# Designing a minibinder for a SnoaL-like protein

An aspartate on a loop stands out at this site, a negative charge near a helix rich in alanine. The target is a SnoaL-like domain-containing protein from Mesorhizobium, and the binder is a 74-residue helical minibinder. All structures here are predicted, and the binding outcomes are computed from them rather than measured.

Target sequence: MTHELVIDIAANDLSRQTAEIMRRFNDVFQRHDPTALAELVAEDCVIENTVPAPDGARHAGKAACVALWSAIATQPGTRFDIEETFVAGDRATIRWRYFMADGNSLRGVNLMRVAGGRIVEAMGYVKG

Starting binder: NKIIKKLREISEDVEEQRIEFYAIKYLVQEEEDDDDDDKEEKIEMLQEMIEIAGNIQQAISKAIRILRKKEKKE

In silico complex, binder last:
Amino acid sequence: MTHELVIDIAANDLSRQTAEIMRRFNDVFQRHDPTALAELVAEDCVIENTVPAPDGARHAGKAACVALWSAIATQPGTRFDIEETFVAGDRATIRWRYFMADGNSLRGVNLMRVAGGRIVEAMGYVKG
Amino acid sequence: NKIIKKLREISEDVEEQRIEFYAIKYLVQEEEDDDDDDKEEKIEMLQEMIEIAGNIQQAISKAIRILRKKEKKE
């Protein structure tokens, strides 16, 4: 095998793996069912939440990340529209609109990174 | 509107509690005990607490929508 062939195979496999993780991750919020999060989230995962300004609240470790995302996915009367998921290698961006229970909405993006088949980083930003 | 602002603050406090209930639920699920009926009971109790907290937030959201409609009408 040539060096170029090995790189192409690894990049294709990695991007496909990341895309499947993102599909399962997005499905948690689409179905309001956090069950898959325990499989999807790495032990050393870190979330930078969209609020509060200026940096967003940091949630570190699997238990904290699963707890936060479980609460968000199941918050009554809310939903996400996924506008786009773009994947390149071990990274993804997820563009979304979030509909709040009080009738308001806002748009944002998550910058996602995976390692070892699990989510290790998610940085959230909202339009101000 | 002071009432809407206060209701939002209460709902945010409730959300913090929901996150903590989920954290406890995850830790209970990770306990290694294949035959622990206490584990299943703990998970059921935490799920009930999560649902009650969600019901409070729904009531708050409904109240805010009503108050905003009145505010727009003057």

That aspartate is target D102, which meets binder R8, R65 and R68. The binder's first helix lays R18, I19, Y22 and Y26 along the target helix from K62 to T74, while Q58 and S61 on its second helix touch target P76 and A101. Each variant mutates the incumbent, the best binder so far, and is judged against it.

1. Problem: Does Y22R/I64M/R65I make this a weaker binder? Solution: Yes, it is predicted to be weaker. The binder shifts, and R22 keeps the tyrosine's hydrogen bond to target T74 but leaves A67 and S70 for Q75. I65 cannot make the arginine's hydrogen bond to the target A101 backbone, and M64 only grazes target N104.

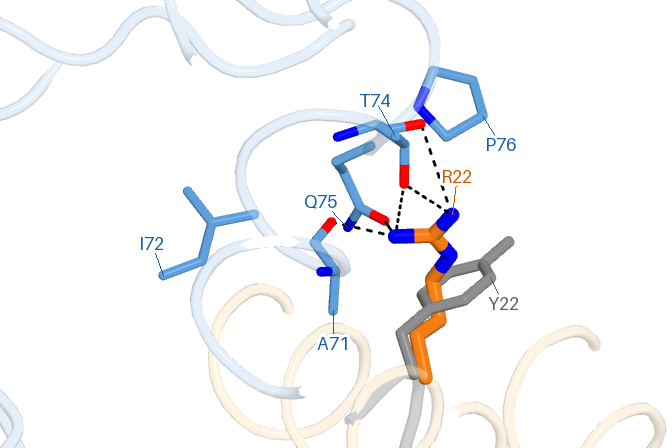
Y22R near target A71, T74 and Q75, with the old binder overlaid on the new pose, the old side chain gray, the new orange and target residues blue. Throughout, dashed lines are the polar contacts of just the one model drawn; the discussion ignores those that don't recur across predictions.

2. Problem: Could you tell me whether R18K/R65Y improves affinity? Solution: No, predicted affinity drops sharply. R18 hydrogen-bonds to target T74 and the backbone of A71 and T74, whereas K18, in an altered pose, merely brushes target Q75. Y65 loses the target A101 and D102 contacts, so either mutation may be responsible.

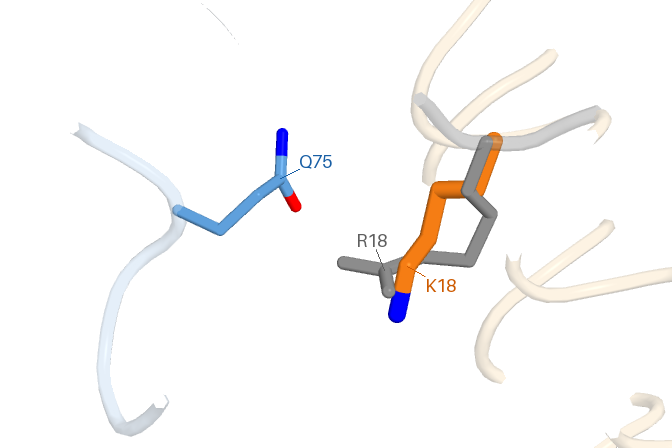
R18K beside target Q75, with the old binder overlaid on the new pose.

3. Problem: Does E15L/I19L/A23P strengthen the binder's hold? Solution: No, modelled binding gets far weaker, and the binder cannot be placed reliably. I19 originally rests on target A67, L68 and A71, while E15 and A23 hardly reach the target. Proline lacks a backbone NH and may distort the first helix, though its effect is not isolated.

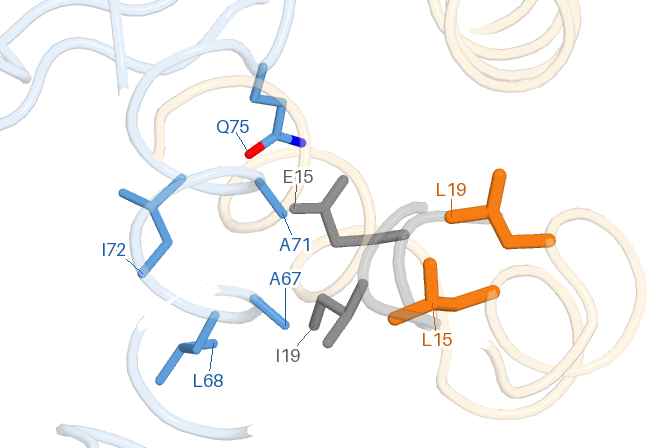
I19L and E15L in the earlier pose, near target A67, L68, A71 and I72.

4. Problem: Is binding lost with E15I/I64L? Solution: Yes, predicted binding declines steeply, leaving no dependable pose. In the incumbent, E15 only skims target A71, I72 and Q75, and I64 skims target D102. Such light contacts do not explain the loss.

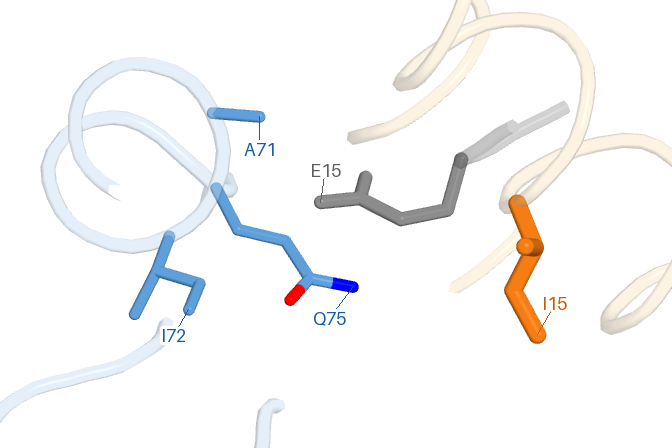
E15I in the earlier pose, near target A71, I72 and Q75.

5. Problem: How does E15R/Y22D/R65M look for binding? Solution: Poor; computed binding deteriorates greatly. The binder moves, bringing R15 against target M100 and leaving M65 without a lasting partner. D22 hydrogen-bonds to target Q75, but a short, charged side chain probably cannot replace a ring covering target A67, S70 and A71.

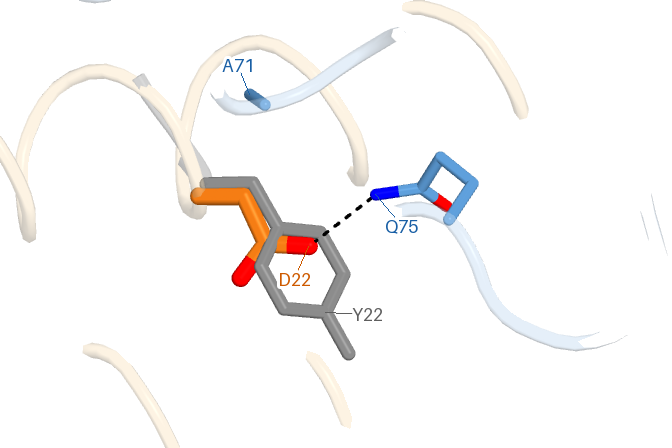
Y22D near target A71 and Q75, with the old binder overlaid on the new pose.

6. Problem: Can you say whether R18F/I64L/R68L loses or gains affinity? Solution: It loses much of its predicted affinity, and its placement is uncertain. Nonpolar side chains cannot reproduce the hydrogen bonds from R18 to target A71 and T74, or the salt bridge from R68 to target D102, which plausibly explains the fall.

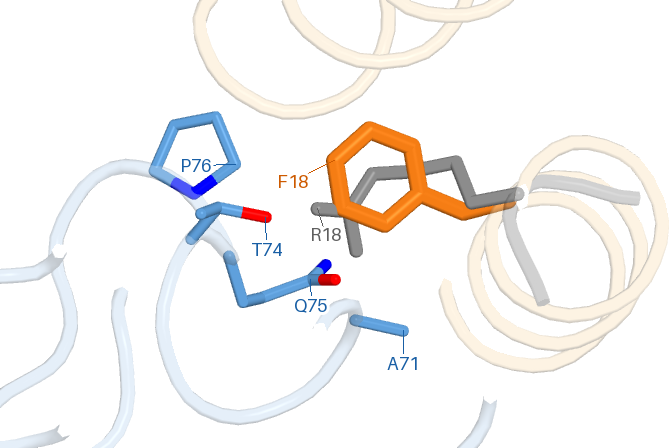
R18F beside target A71, T74, Q75 and P76.

7. Problem: Does R18N/L27Y weaken the binder? Solution: Yes, it is predicted to be much weaker. Y27 gains contact with target A63, and binder I64 settles against target D102, but N18 loses the hold on target A71 and T74. Asparagine can donate hydrogen bonds, yet seems too short to do so here.

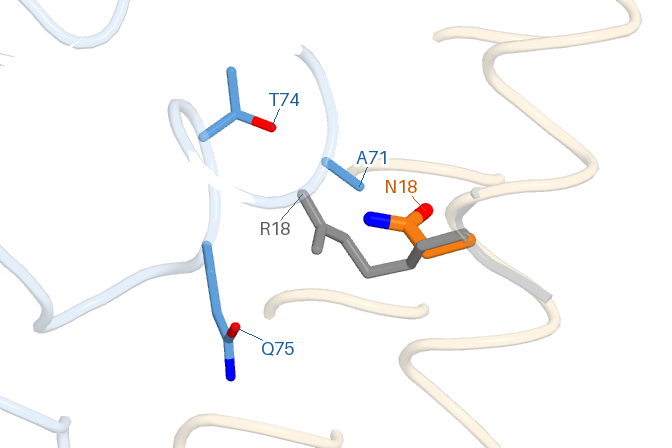
R18N beside target A71, T74 and Q75.

8. Problem: Would you say Q58E/R68K improves affinity? Solution: No, computed affinity is about steady, and the incumbent stays. E58 rests on target P76 as the glutamine does. K68 gives up the salt bridge and backbone hydrogen bond to target D102, suggesting that these are dispensable in this setting.

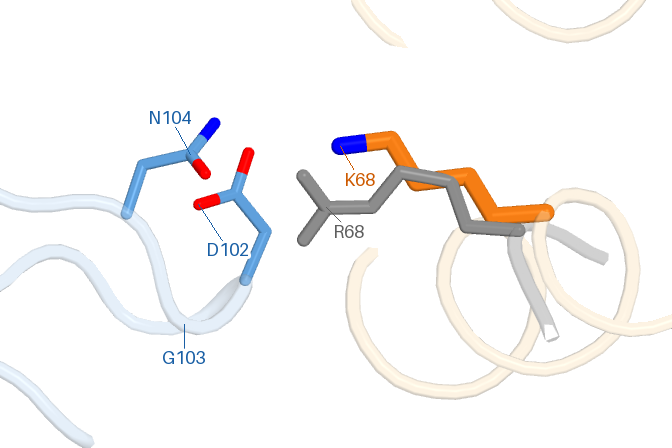
R68K beside target D102, G103 and N104.

9. Problem: Does Y22H/Q58H/R65F tighten the hold on the target? Solution: No, predicted binding gets weaker. H22 retains most of the tyrosine's contacts, including the hydrogen bond to target T74. However, H58 and F65 disengage from the target loops, and binder R68 loses its salt bridge. New hydrogen bonds from binder R18 and Q57 to target Q75 apparently fail to compensate.

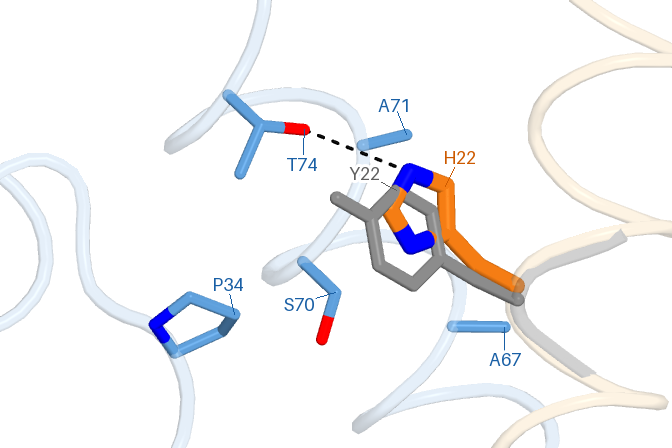
Y22H beside target A67, S70, A71 and T74.

10. Problem: Is binding lost with A23E/Y26F? Solution: No, the prediction is a gain. Where A23 scarcely reaches target A67, the longer E23 lies against A63 and A67. F26 keeps target K62 and A63 and adds V66. Both may improve coverage of this largely nonpolar patch, and they carry forward in the new incumbent.

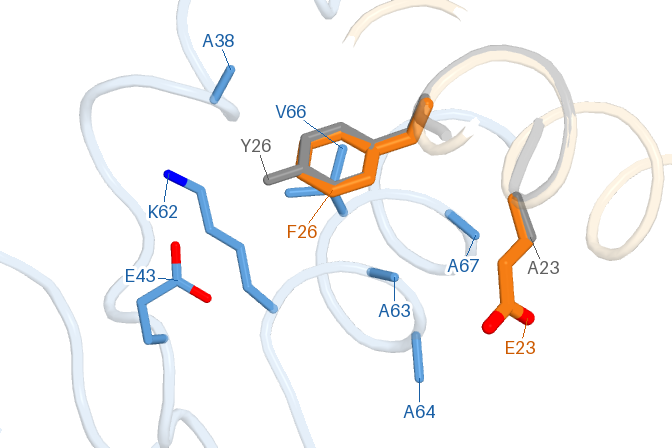
Y26F and A23E near target K62, A63, V66 and A67.

11. Problem: How does R18Y/G54S/I64K look for binding? Solution: Poor; modelled binding deteriorates badly. Y18 still hydrogen-bonds to target T74 but loses the bond to the A71 backbone, and binder E15 slips off target Q75. S54 meets target P76, while K64 has no stable partner. Losing the arginine is a likely cause, though not an isolated one.

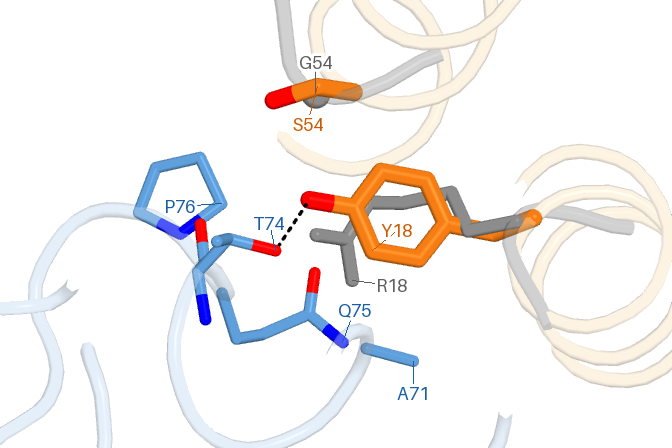
R18Y and G54S near target A71, T74, Q75 and P76.

12. Problem: Does Y22I/F26Y lose or gain affinity relative to the incumbent? Solution: It loses predicted affinity. I22 still covers target A67, S70 and A71 but has no hydroxyl to offer T74. Y26 keeps target A63 and V66 while losing K62, so both positions may contribute.

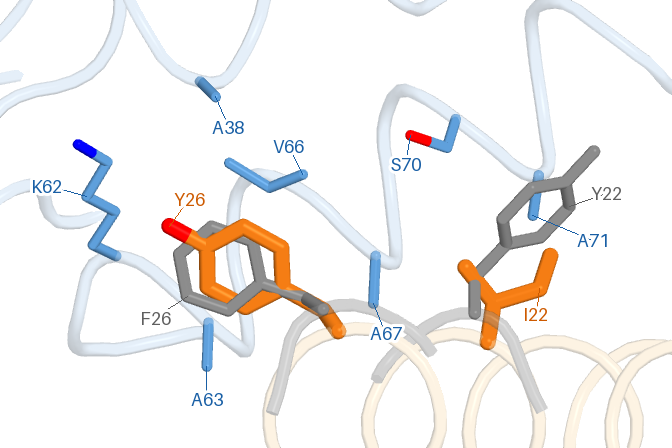
Y22I and F26Y near target K62, A63, V66, A67, S70 and A71.

13. Problem: Does M49G/Q58Y/K62R make this a weaker binder? Solution: No, a stronger one is predicted. Q58 touches only target P76, whereas Y58 spreads over P76, G77 and A101, and aromatic rings often pack well against proline. Binder G49 and R62 make no lasting contact. Elsewhere, binder F26 gains target A38 and binder L27 gains target A63. All three mutations pass into the new incumbent.

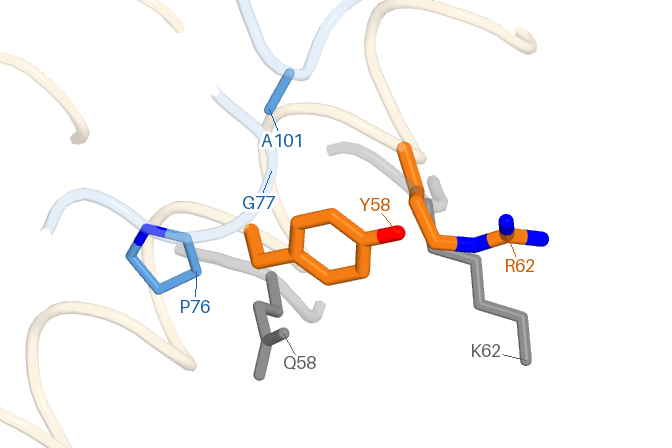
Binder Q58Y and K62R, with target P76, G77 and A101.

14. Problem: Could you tell me whether I19L/Y22R/L27D improves affinity? Solution: No, expected affinity drops greatly, and no trustworthy pose emerges. The incumbent's I19, Y22 and L27 together cover target A63, A67, L68 and A71. Bringing two charges to this nonpolar strip is probably costly.

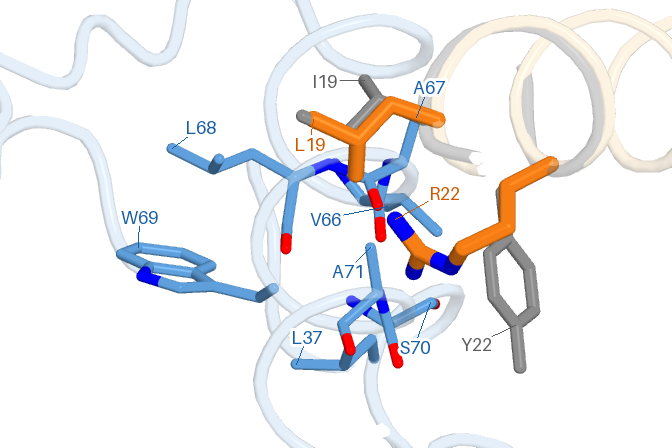
Y22R and I19L in the earlier pose, near target A67, L68, S70 and A71.

15. Problem: Does G54A/Y58Q strengthen the binder's hold? Solution: No, computed binding gets weaker. A54 gains packing against target P76, but Q58 gives up target G77 and A101, and binder S61 leaves target A101 and D102. This reversal supports a role for the tyrosine, although G54A accompanies it.

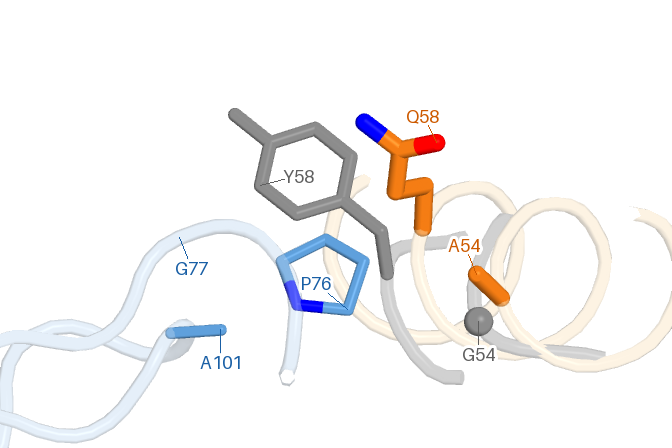
Y58Q and G54A near target P76, G77 and A101.

16. Problem: Is binding lost with E15F/S61G? Solution: No, predicted binding is roughly preserved. F15 lies against target L68, A71 and I72, a patch the glutamate hardly touches. Meanwhile G61 only grazes target A101 and D102, and binder Y58 loses target A101. Gain and loss may cancel, and the incumbent stays.

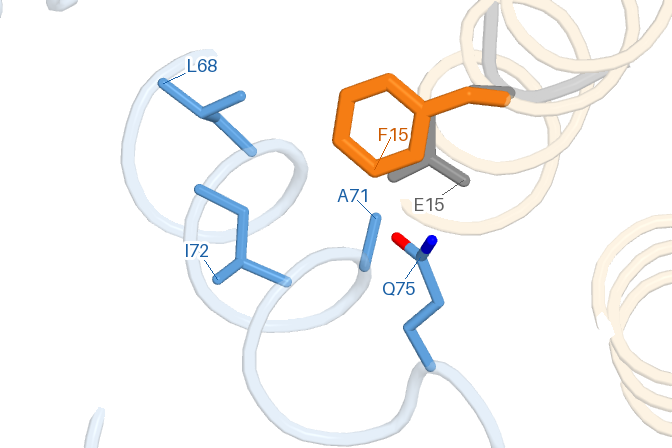
E15F beside target L68, A71, I72 and Q75.

17. Problem: How does E23P/F26L/I64A look for binding? Solution: Poor; modelled binding deteriorates severely, with no reliable placement. Proline may disrupt the helix where E23 meets target A63 and A67. The variant also removes the ring lying on target A38, K62, A63 and V66 and shortens a side chain touching target D102, so the blame cannot be assigned.

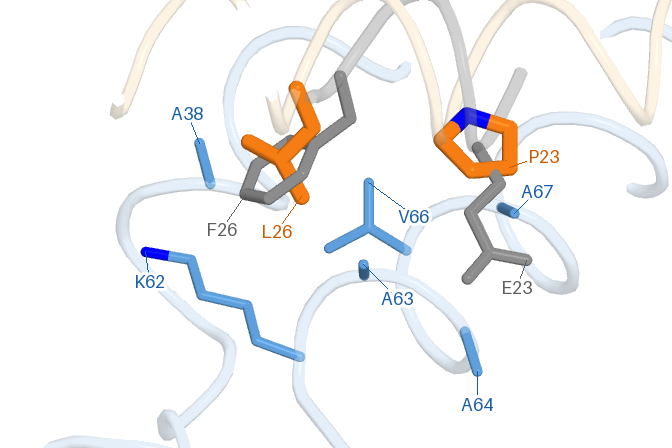
F26L and E23P near target A38, K62, A63, V66 and A67.

18. Problem: Can you say whether E15R/Y22R/R65K loses or gains affinity? Solution: It loses a great deal of predicted affinity. R22 keeps the hydrogen bond to target T74 but no longer packs against it, K65 touches target D102 without bonding to the A101 backbone, and R15 makes only glancing contacts. Binder F26 also leaves target A38. With new hydrogen bonds forming to target Q75, the contacts only partly explain so large a fall.

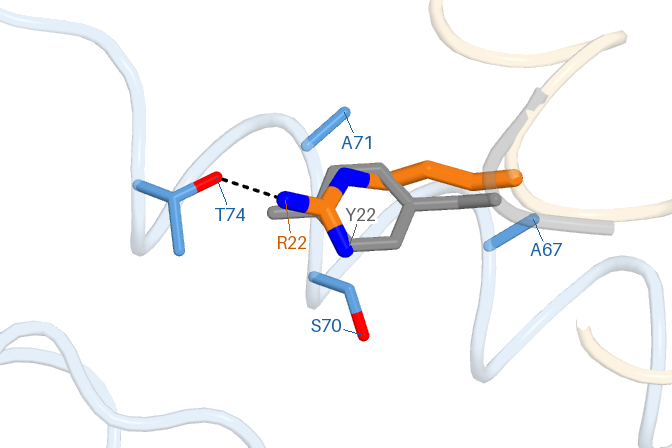
Y22R beside target A67, S70, A71 and T74.

19. Problem: Does Y22F/F26Y/D36S weaken the binder? Solution: Yes, it is predicted to be weaker. F22 still covers target A67, S70 and A71 but loses T74, and Y26 loses target A38. Binder position 36 has no stable contact either way. A hydroxyl seems useful at 22 and unhelpful at 26, though the effects are not separated.

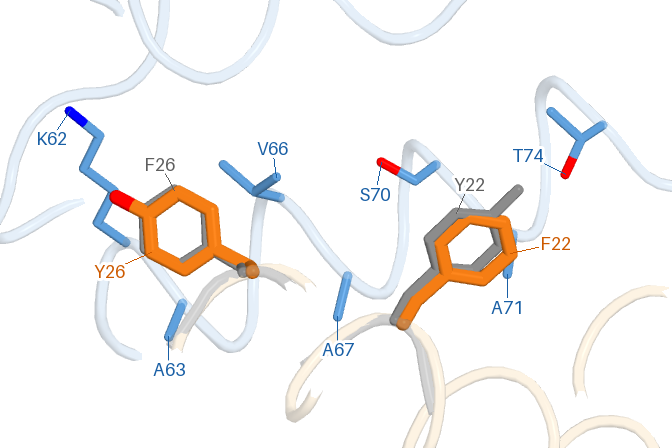
Y22F and F26Y near target K62, A63, V66, A67, S70, A71 and T74.

The best design is variant 13, which carries A23E/Y26F/M49G/Q58Y/K62R. It has a confidently modelled interface and is predicted to bind better than the starting binder.

Final binder: NKIIKKLREISEDVEEQRIEFYEIKFLVQEEEDDDDDDKEEKIEMLQEGIEIAGNIQYAISRAIRILRKKEKKE

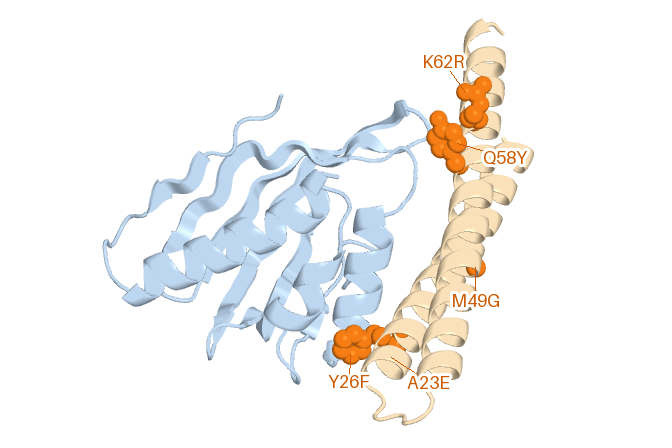
The final complex, with the target pale blue, the binder pale orange and side chains that differ from the start as orange spheres.

On the binder's first helix, the predictions favor R18, whose long side chain hydrogen-bonds to the target A71 backbone, and Y22, whose ring covers target A67, S70 and A71 while its hydroxyl reaches T74. Every variant replacing either fares worse, though always with other mutations. They also favor E23 and F26 as a pair around target A63, V66 and A67, with nonpolar I19 and L27 alongside.

On the second helix, they favor an aromatic Y58 across target P76, G77 and A101, and keeping R65 against target D102 and the A101 backbone, although R65 is only ever replaced together with R18 or Y22. Binder position 68 appears to tolerate lysine. The changes to avoid, by these predictions, are proline at 23, a charged or purely nonpolar side chain at 22, and giving up the arginine at 18.